The starting design was a 124-residue nanobody modeled against a cupin domain-containing protein from the Terrabacteria group, with all three complementarity-determining regions (CDRs) touching the target. All structures and binding effects described here were computed rather than measured.

Target sequence: MRGGAHGLRADLLRHRNPAETTRRRARSQFPSRKDGDCVQPSARSRQGADQILIPRIDTRLIKIGTAIESPQTGERLIFLSTADSSNGQLFQAELIVKPGPYVVRSHIHPSQEERFVVLEGVYGYQIGNRTGVAQPGEALVCPVGVSHSQWNGGQGILRILYEHRPALTSAEIFFETQFGLSRDGKLSRTGDIKLLQGAVLLQEVGDFIRPSSPPIYVQNALFPMLAAIGRMRGYRARYRKYAIRPA

Starting nanobody, numbered sequentially rather than by an antibody scheme: QVQLVESGGGMVQPGGSLRLSCAASGFPFSLFPMAWVRRAPGKGPEWVSTIIGPEANTYYADSVKGRFTISRDNAKNTLYLQMNSLKPEDTALYYCARVGGSGFDLGGGGYDYWGQGTQVTVSS

CDR1 lay against target Val103, Gln126, Thr131 and Trp151. CDR2 spanned two target loops, one around Pro101 and the other around Gln155. CDR3 made backbone hydrogen bonds to target Arg105, Ser106 and Ile193, and set its Phe104 on a largely nonpolar patch. Each mutant was built on, and compared with, the incumbent, meaning the best design so far.

## Gly101Tyr and Ser102Glu

The Gly101Tyr, Ser102Glu form of the binder was predicted to grip the target less tightly. In CDR3, Gly101 had shared a backbone hydrogen bond with target Ser106, while Ser102 only grazed the surface. The mutant could not be placed reliably, so crowding by the larger side chains remained a conjecture.

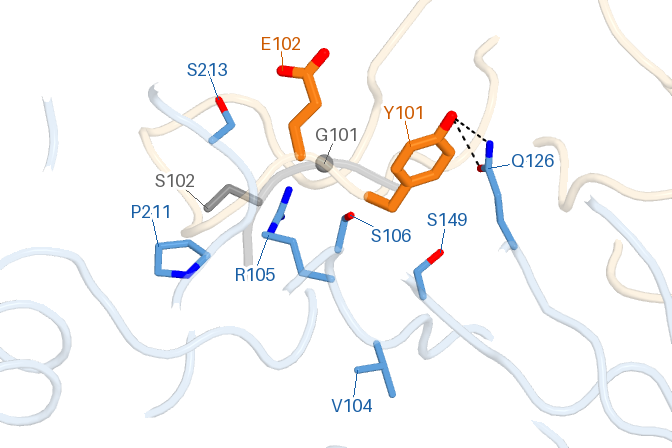
Gly101Tyr and Ser102Glu near target Arg105, Ser106 and Ser213, with old side chains gray, new ones orange and target residues blue. Only one of the repeated predictions is pictured each time, with dashes for its possible hydrogen bonds; the text counts only contacts that most of the models share.

## Asn57Arg

As a result of Asn57Arg, predicted affinity decreased. In CDR2, Asn57 had hydrogen-bonded to target Gln155 and the backbone of Gly154. No dependable pose emerged, but arginine may have been too long to reproduce the bonds of a short amide.

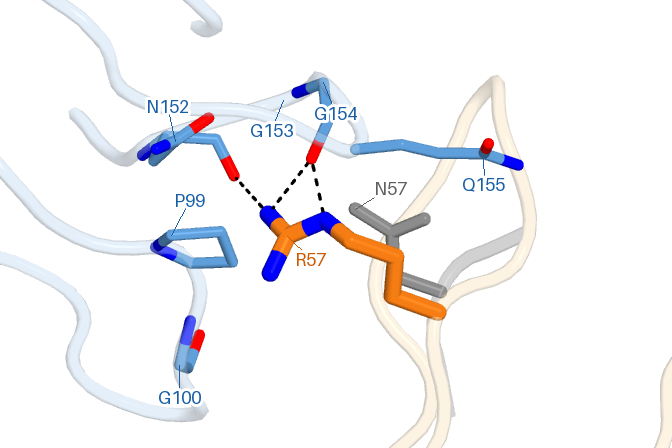
Asn57Arg beside target Gly154 and Gln155.

## Glu55Gln and Tyr59Gln

When Glu55Gln and Tyr59Gln were modeled together, the complex was destabilized. Binder Glu55 had hydrogen-bonded with target Gln155, and binder Tyr59 had covered target Pro99, Gly100 and Pro101. The swaps removed a charge and an aromatic ring from CDR2, and neither could be blamed alone; the mutant's placement was uncertain.

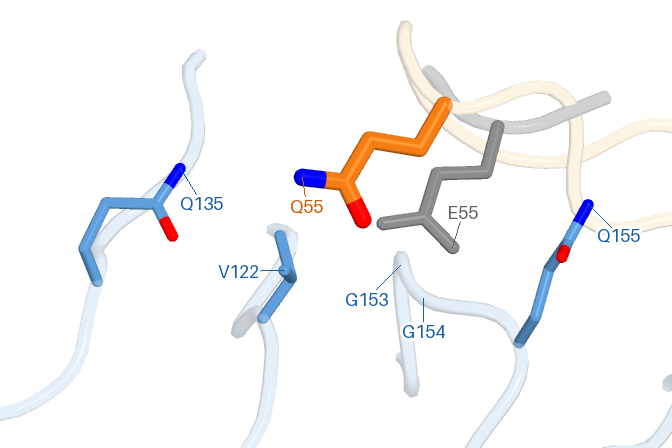
Glu55Gln beside target Gly153, Gly154 and Gln155.

## Tyr59Ile

Under Tyr59Ile, computed affinity for the target went down. Aromatic rings stack well against proline, and this tyrosine had also hydrogen-bonded to the backbone of target Gly100. Isoleucine offered neither ring nor hydroxyl, a plausible cause, although no trustworthy structure confirmed it.

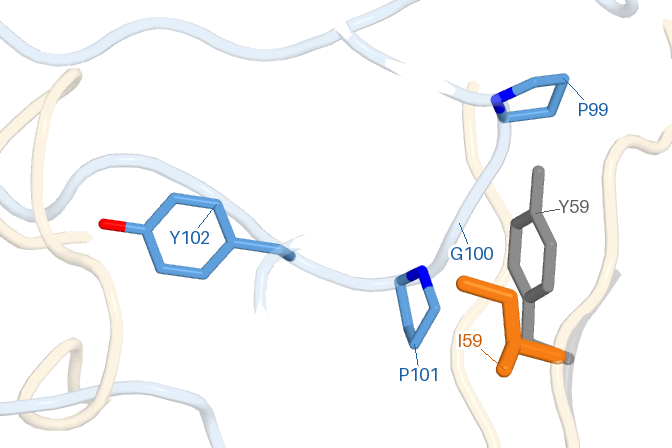
Tyr59Ile laid onto the earlier pose, near target Pro99, Gly100 and Pro101.

## Gly53Tyr and Gly101Tyr

The binder carrying Gly53Tyr and Gly101Tyr was expected to hold the target less tightly. Gly53 in CDR2 had brushed target Trp151 and Gly153, and Gly101 in CDR3 had bonded to target Ser106. Glycine permits close approaches that tyrosine may have obstructed, but the new contacts were unresolved.

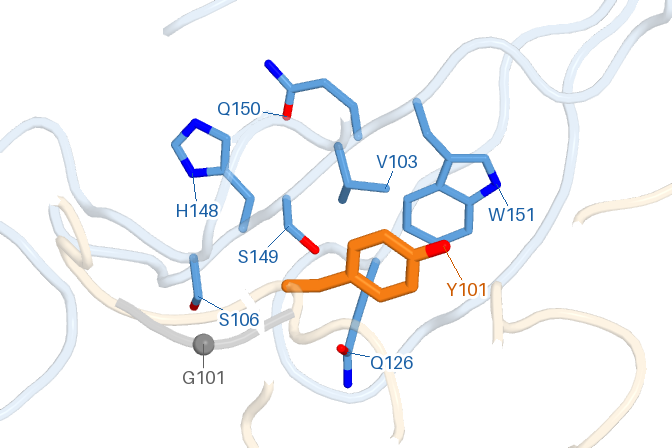
Gly101Tyr laid onto the earlier pose, near target Val103, Ser106 and Gln126.

## Phe104Glu

As a result of Phe104Glu, modeled affinity fell. The CDR3 ring had rested against target Ile193, Gly198, Leu202 and Pro211. A carboxylate would suit that nonpolar patch poorly unless the loop found it a polar partner, and no convincing arrangement appeared.

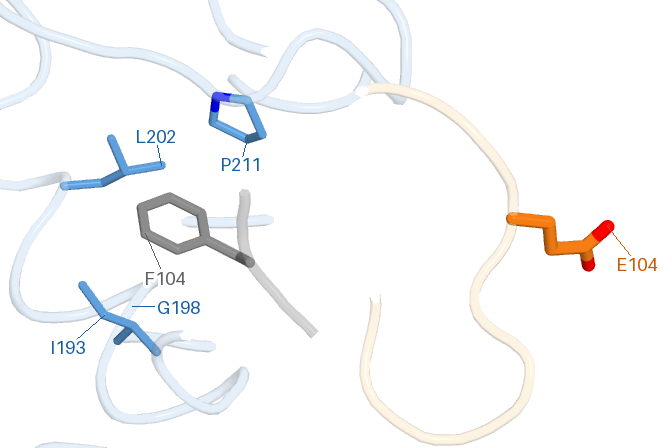
Phe104Glu laid onto the earlier pose, among target Ile193, Gly198, Leu202 and Pro211.

## Pro28Thr and Asn57Gln

Modeling Pro28Thr with Asn57Gln gave a less stable complex. Pro28 in CDR1 had made no lasting contact, whereas binder Asn57 had bonded to target Gly154 and Gln155. With the pose in doubt, either a loosened CDR1 or an overlong amide could have been responsible.

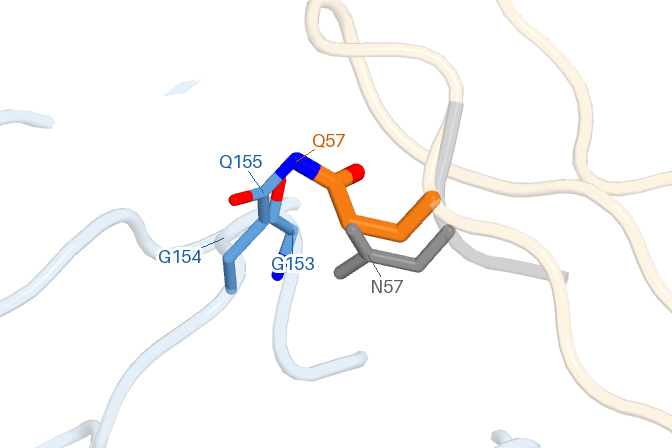
Asn57Gln beside target Gly153, Gly154 and Gln155.

## Phe32Tyr

Under Phe32Tyr, predicted affinity declined. Phe32 in CDR1 had leaned on target Gln126 and Thr131. The added hydroxyl may have lacked room or a partner, though the mutant's position was too uncertain to tell. The starting design remained the incumbent.

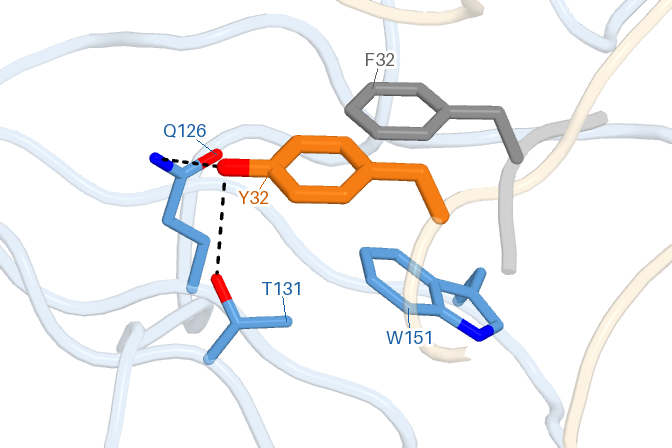
Phe32Tyr near target Gln126, Thr131 and Trp151.

## Val99Ala

The Val99Ala form was predicted to grip the target more tightly, and became the incumbent. Both side chains touched target Val103 from the base of CDR3, but the pose shifted, and binder Phe104 exchanged target Ile193 for Leu195 and Phe223. Removing the branched valine perhaps let the loop settle differently.

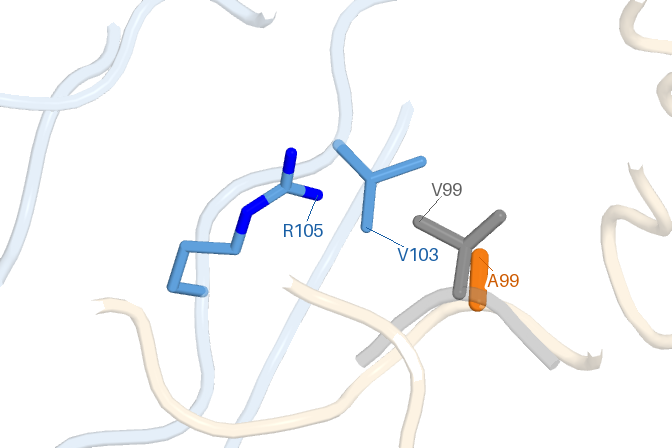
Val99Ala beside target Val103 and Arg105.

## Asn57Arg on the Ala99 background

As a result of Asn57Arg, computed affinity decreased sharply. Binder Asn57 had retained its hydrogen bonds to target Gly154 and Gln155, and arginine again yielded no credible pose. Losses on two backgrounds suggested a local mismatch.

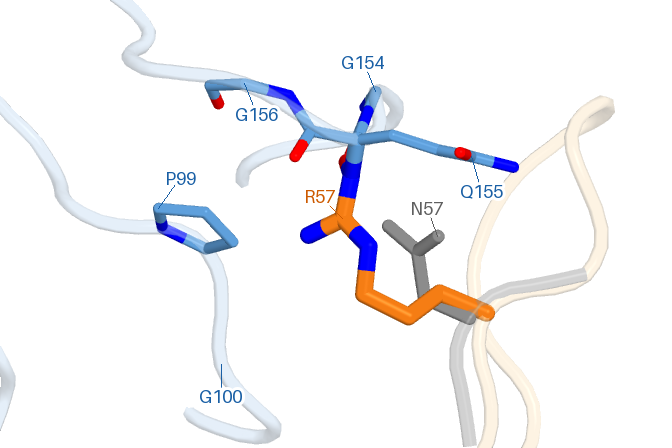
Asn57Arg near target Gly154, Gln155 and Gly156.

## Gly100Ala and Asp105Glu

When Gly100Ala and Asp105Glu were modeled, the stability of the complex was essentially unaffected, and neither swap was kept. In CDR3, Ala100 only skimmed the target, as glycine had. Asp105 had by now lost steady contact, whereas Glu105 hydrogen-bonded to target Ser188 and touched Lys194. As the pose shifted, binder Ile52 regained target Trp151 but binder Ala99 left target Val103, so gains and losses may have canceled.

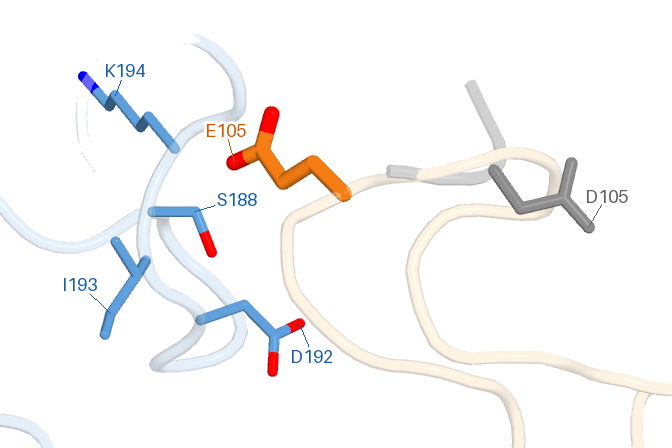
Asp105Glu near target Ser188 and Lys194, with the old binder laid onto the new pose.

## Ile52Met and Ala99Arg

Under Ile52Met and Ala99Arg, predicted affinity went up, and both swaps were carried forward. In CDR2, Ile52 had touched only target Pro101, while the longer, flexible methionine also reached Trp151. Binder Arg99 kept the contact with target Val103 and added a hydrogen bond to the Pro101 backbone. The gains apparently outweighed losses that included the bond from binder Asn57 to target Gln155, though neither swap could be credited separately.

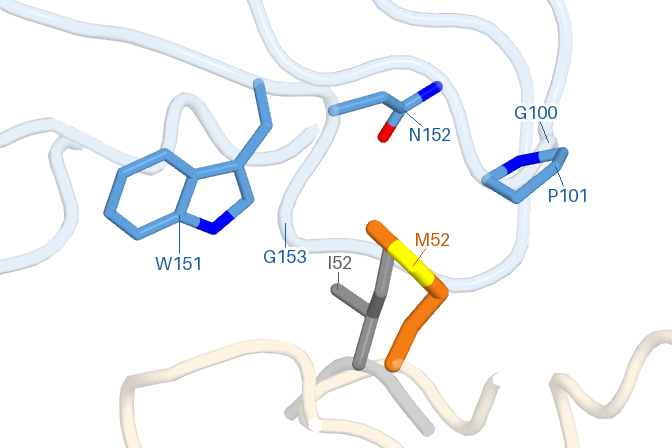
Ile52Met near target Pro101 and Trp151.

## Gly101Met

The Gly101Met binder was expected to grip less tightly. Methionine preserved the backbone bond to target Ser106 and added contact with Val103, but binder Ser102 lost its hydrogen bonds to the backbones of target Ser212 and Ser213. The extra packing seemed to come at its neighbor's expense.

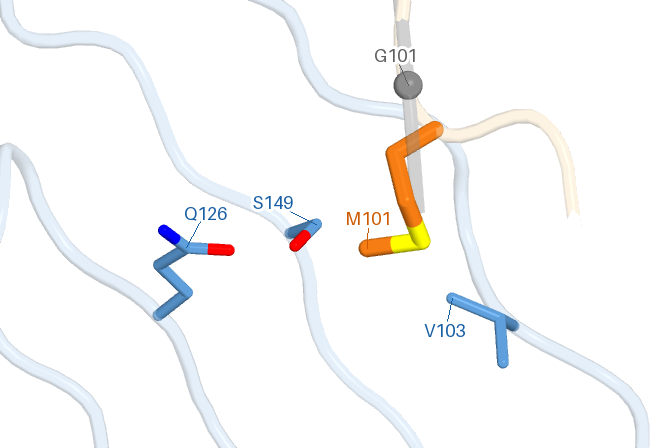
Gly101Met near target Val103, Gln126 and Ser149.

## Gly101His and Gly103Glu

As a result of Gly101His and Gly103Glu, modeled affinity dropped steeply. Binder Gly101 had bonded to target Ser106, and binder Gly103 had lightly touched the target loops around Ser106 and Ser213. No reliable pose was found, but the result fitted a need for small residues at these CDR3 positions.

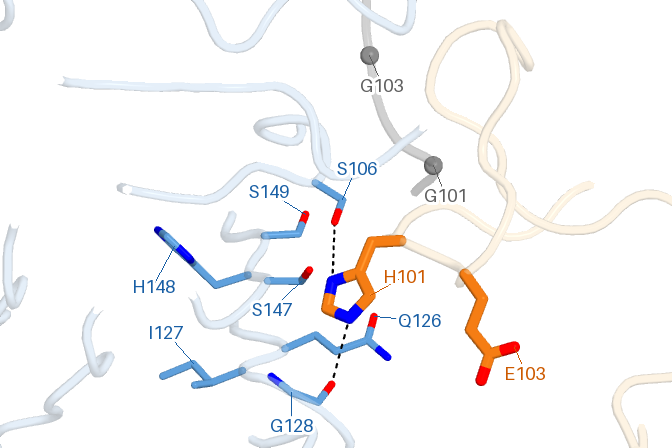
Gly101His and Gly103Glu near target Ser106, Gln126 and His148.

## Tyr59Ile on the Met52, Arg99 background

When Tyr59Ile was modeled on this incumbent, the complex was destabilized. Isoleucine still touched target Pro101 but lost tyrosine's packing and hydrogen bond at target Gly100. Binder Asn57 also lost its bond to target Gly154, and new contacts elsewhere apparently did not compensate.

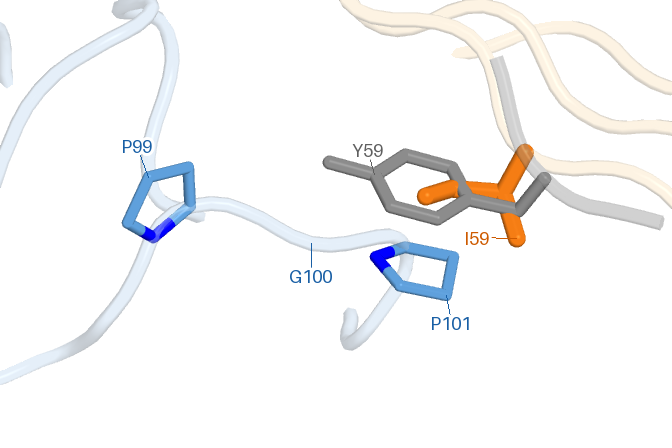
Tyr59Ile beside target Pro99, Gly100 and Pro101.

## Phe104Asp

Under Phe104Asp, predicted affinity rose greatly, and the mutant became the incumbent. Phenylalanine had lain against target Leu195, Gly198, Pro211 and Phe223; aspartate instead hydrogen-bonded to target Ser213. The pose shifted, and binder Gly53 and Glu55 gained backbone bonds to target Trp151 and Gly153, respectively. The benefit probably involved this wider reseating. Charge alone seemed insufficient, since the longer glutamate had fared poorly, albeit on a different background.

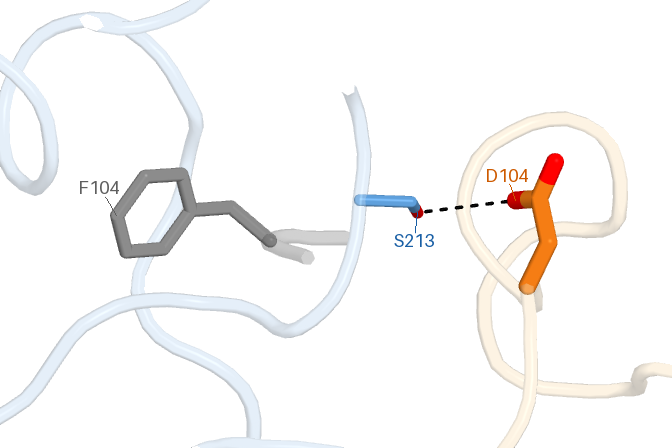
Phe104Asp beside target Ser213, with the old binder laid onto the new pose.

## Gly103Ala

The Gly103Ala form was predicted to grip the target far less tightly. Glycine's backbone had bonded to target Ser106, whereas alanine made no persistent contact. The pose moved, binder Arg99 lost its salt bridge to target Asp192, and binder Ser102 lost bonds to target Ser106 and Gln126. Even a methyl group appeared to disturb this loop.

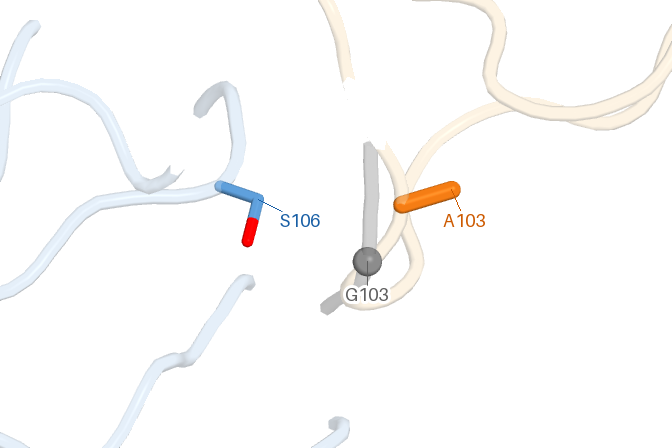
Gly103Ala beside target Ser106.

## The resulting interface

The best design overall carried Ile52Met, Val99Arg (by way of alanine) and Phe104Asp, and was predicted to bind far more strongly than the start.

Final sequence: QVQLVESGGGMVQPGGSLRLSCAASGFPFSLFPMAWVRRAPGKGPEWVSTIMGPEANTYYADSVKGRFTISRDNAKNTLYLQMNSLKPEDTALYYCARRGGSGDDLGGGGYDYWGQGTQVTVSS

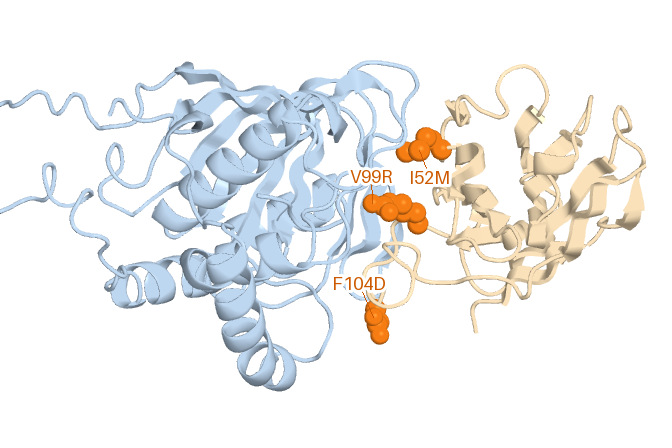
The whole final complex, with the target pale blue, the binder pale orange and the side chains changed by Ile52Met, Val99Arg and Phe104Asp as orange spheres.

The predictions favored a binder that covered target Pro101, Val103, Thr131 and Trp151 with nonpolar side chains, supplied in the confidently modeled final complex by residues including Leu31, Phe32, Pro33 and Met52. In CDR2 they preferred a short amide at position 57 and tyrosine's ring and hydroxyl at 59. In CDR3 they favored a polar network, with Arg99 paired with target Asp192, Asp105 with target Arg105, Ser102 with target Gln126, and the short Asp104 with target Ser213. They argued for keeping glycine at binder positions 101 and 103, and against lengthening Asn57, removing the ring of Tyr59 or adding a hydroxyl to Phe32.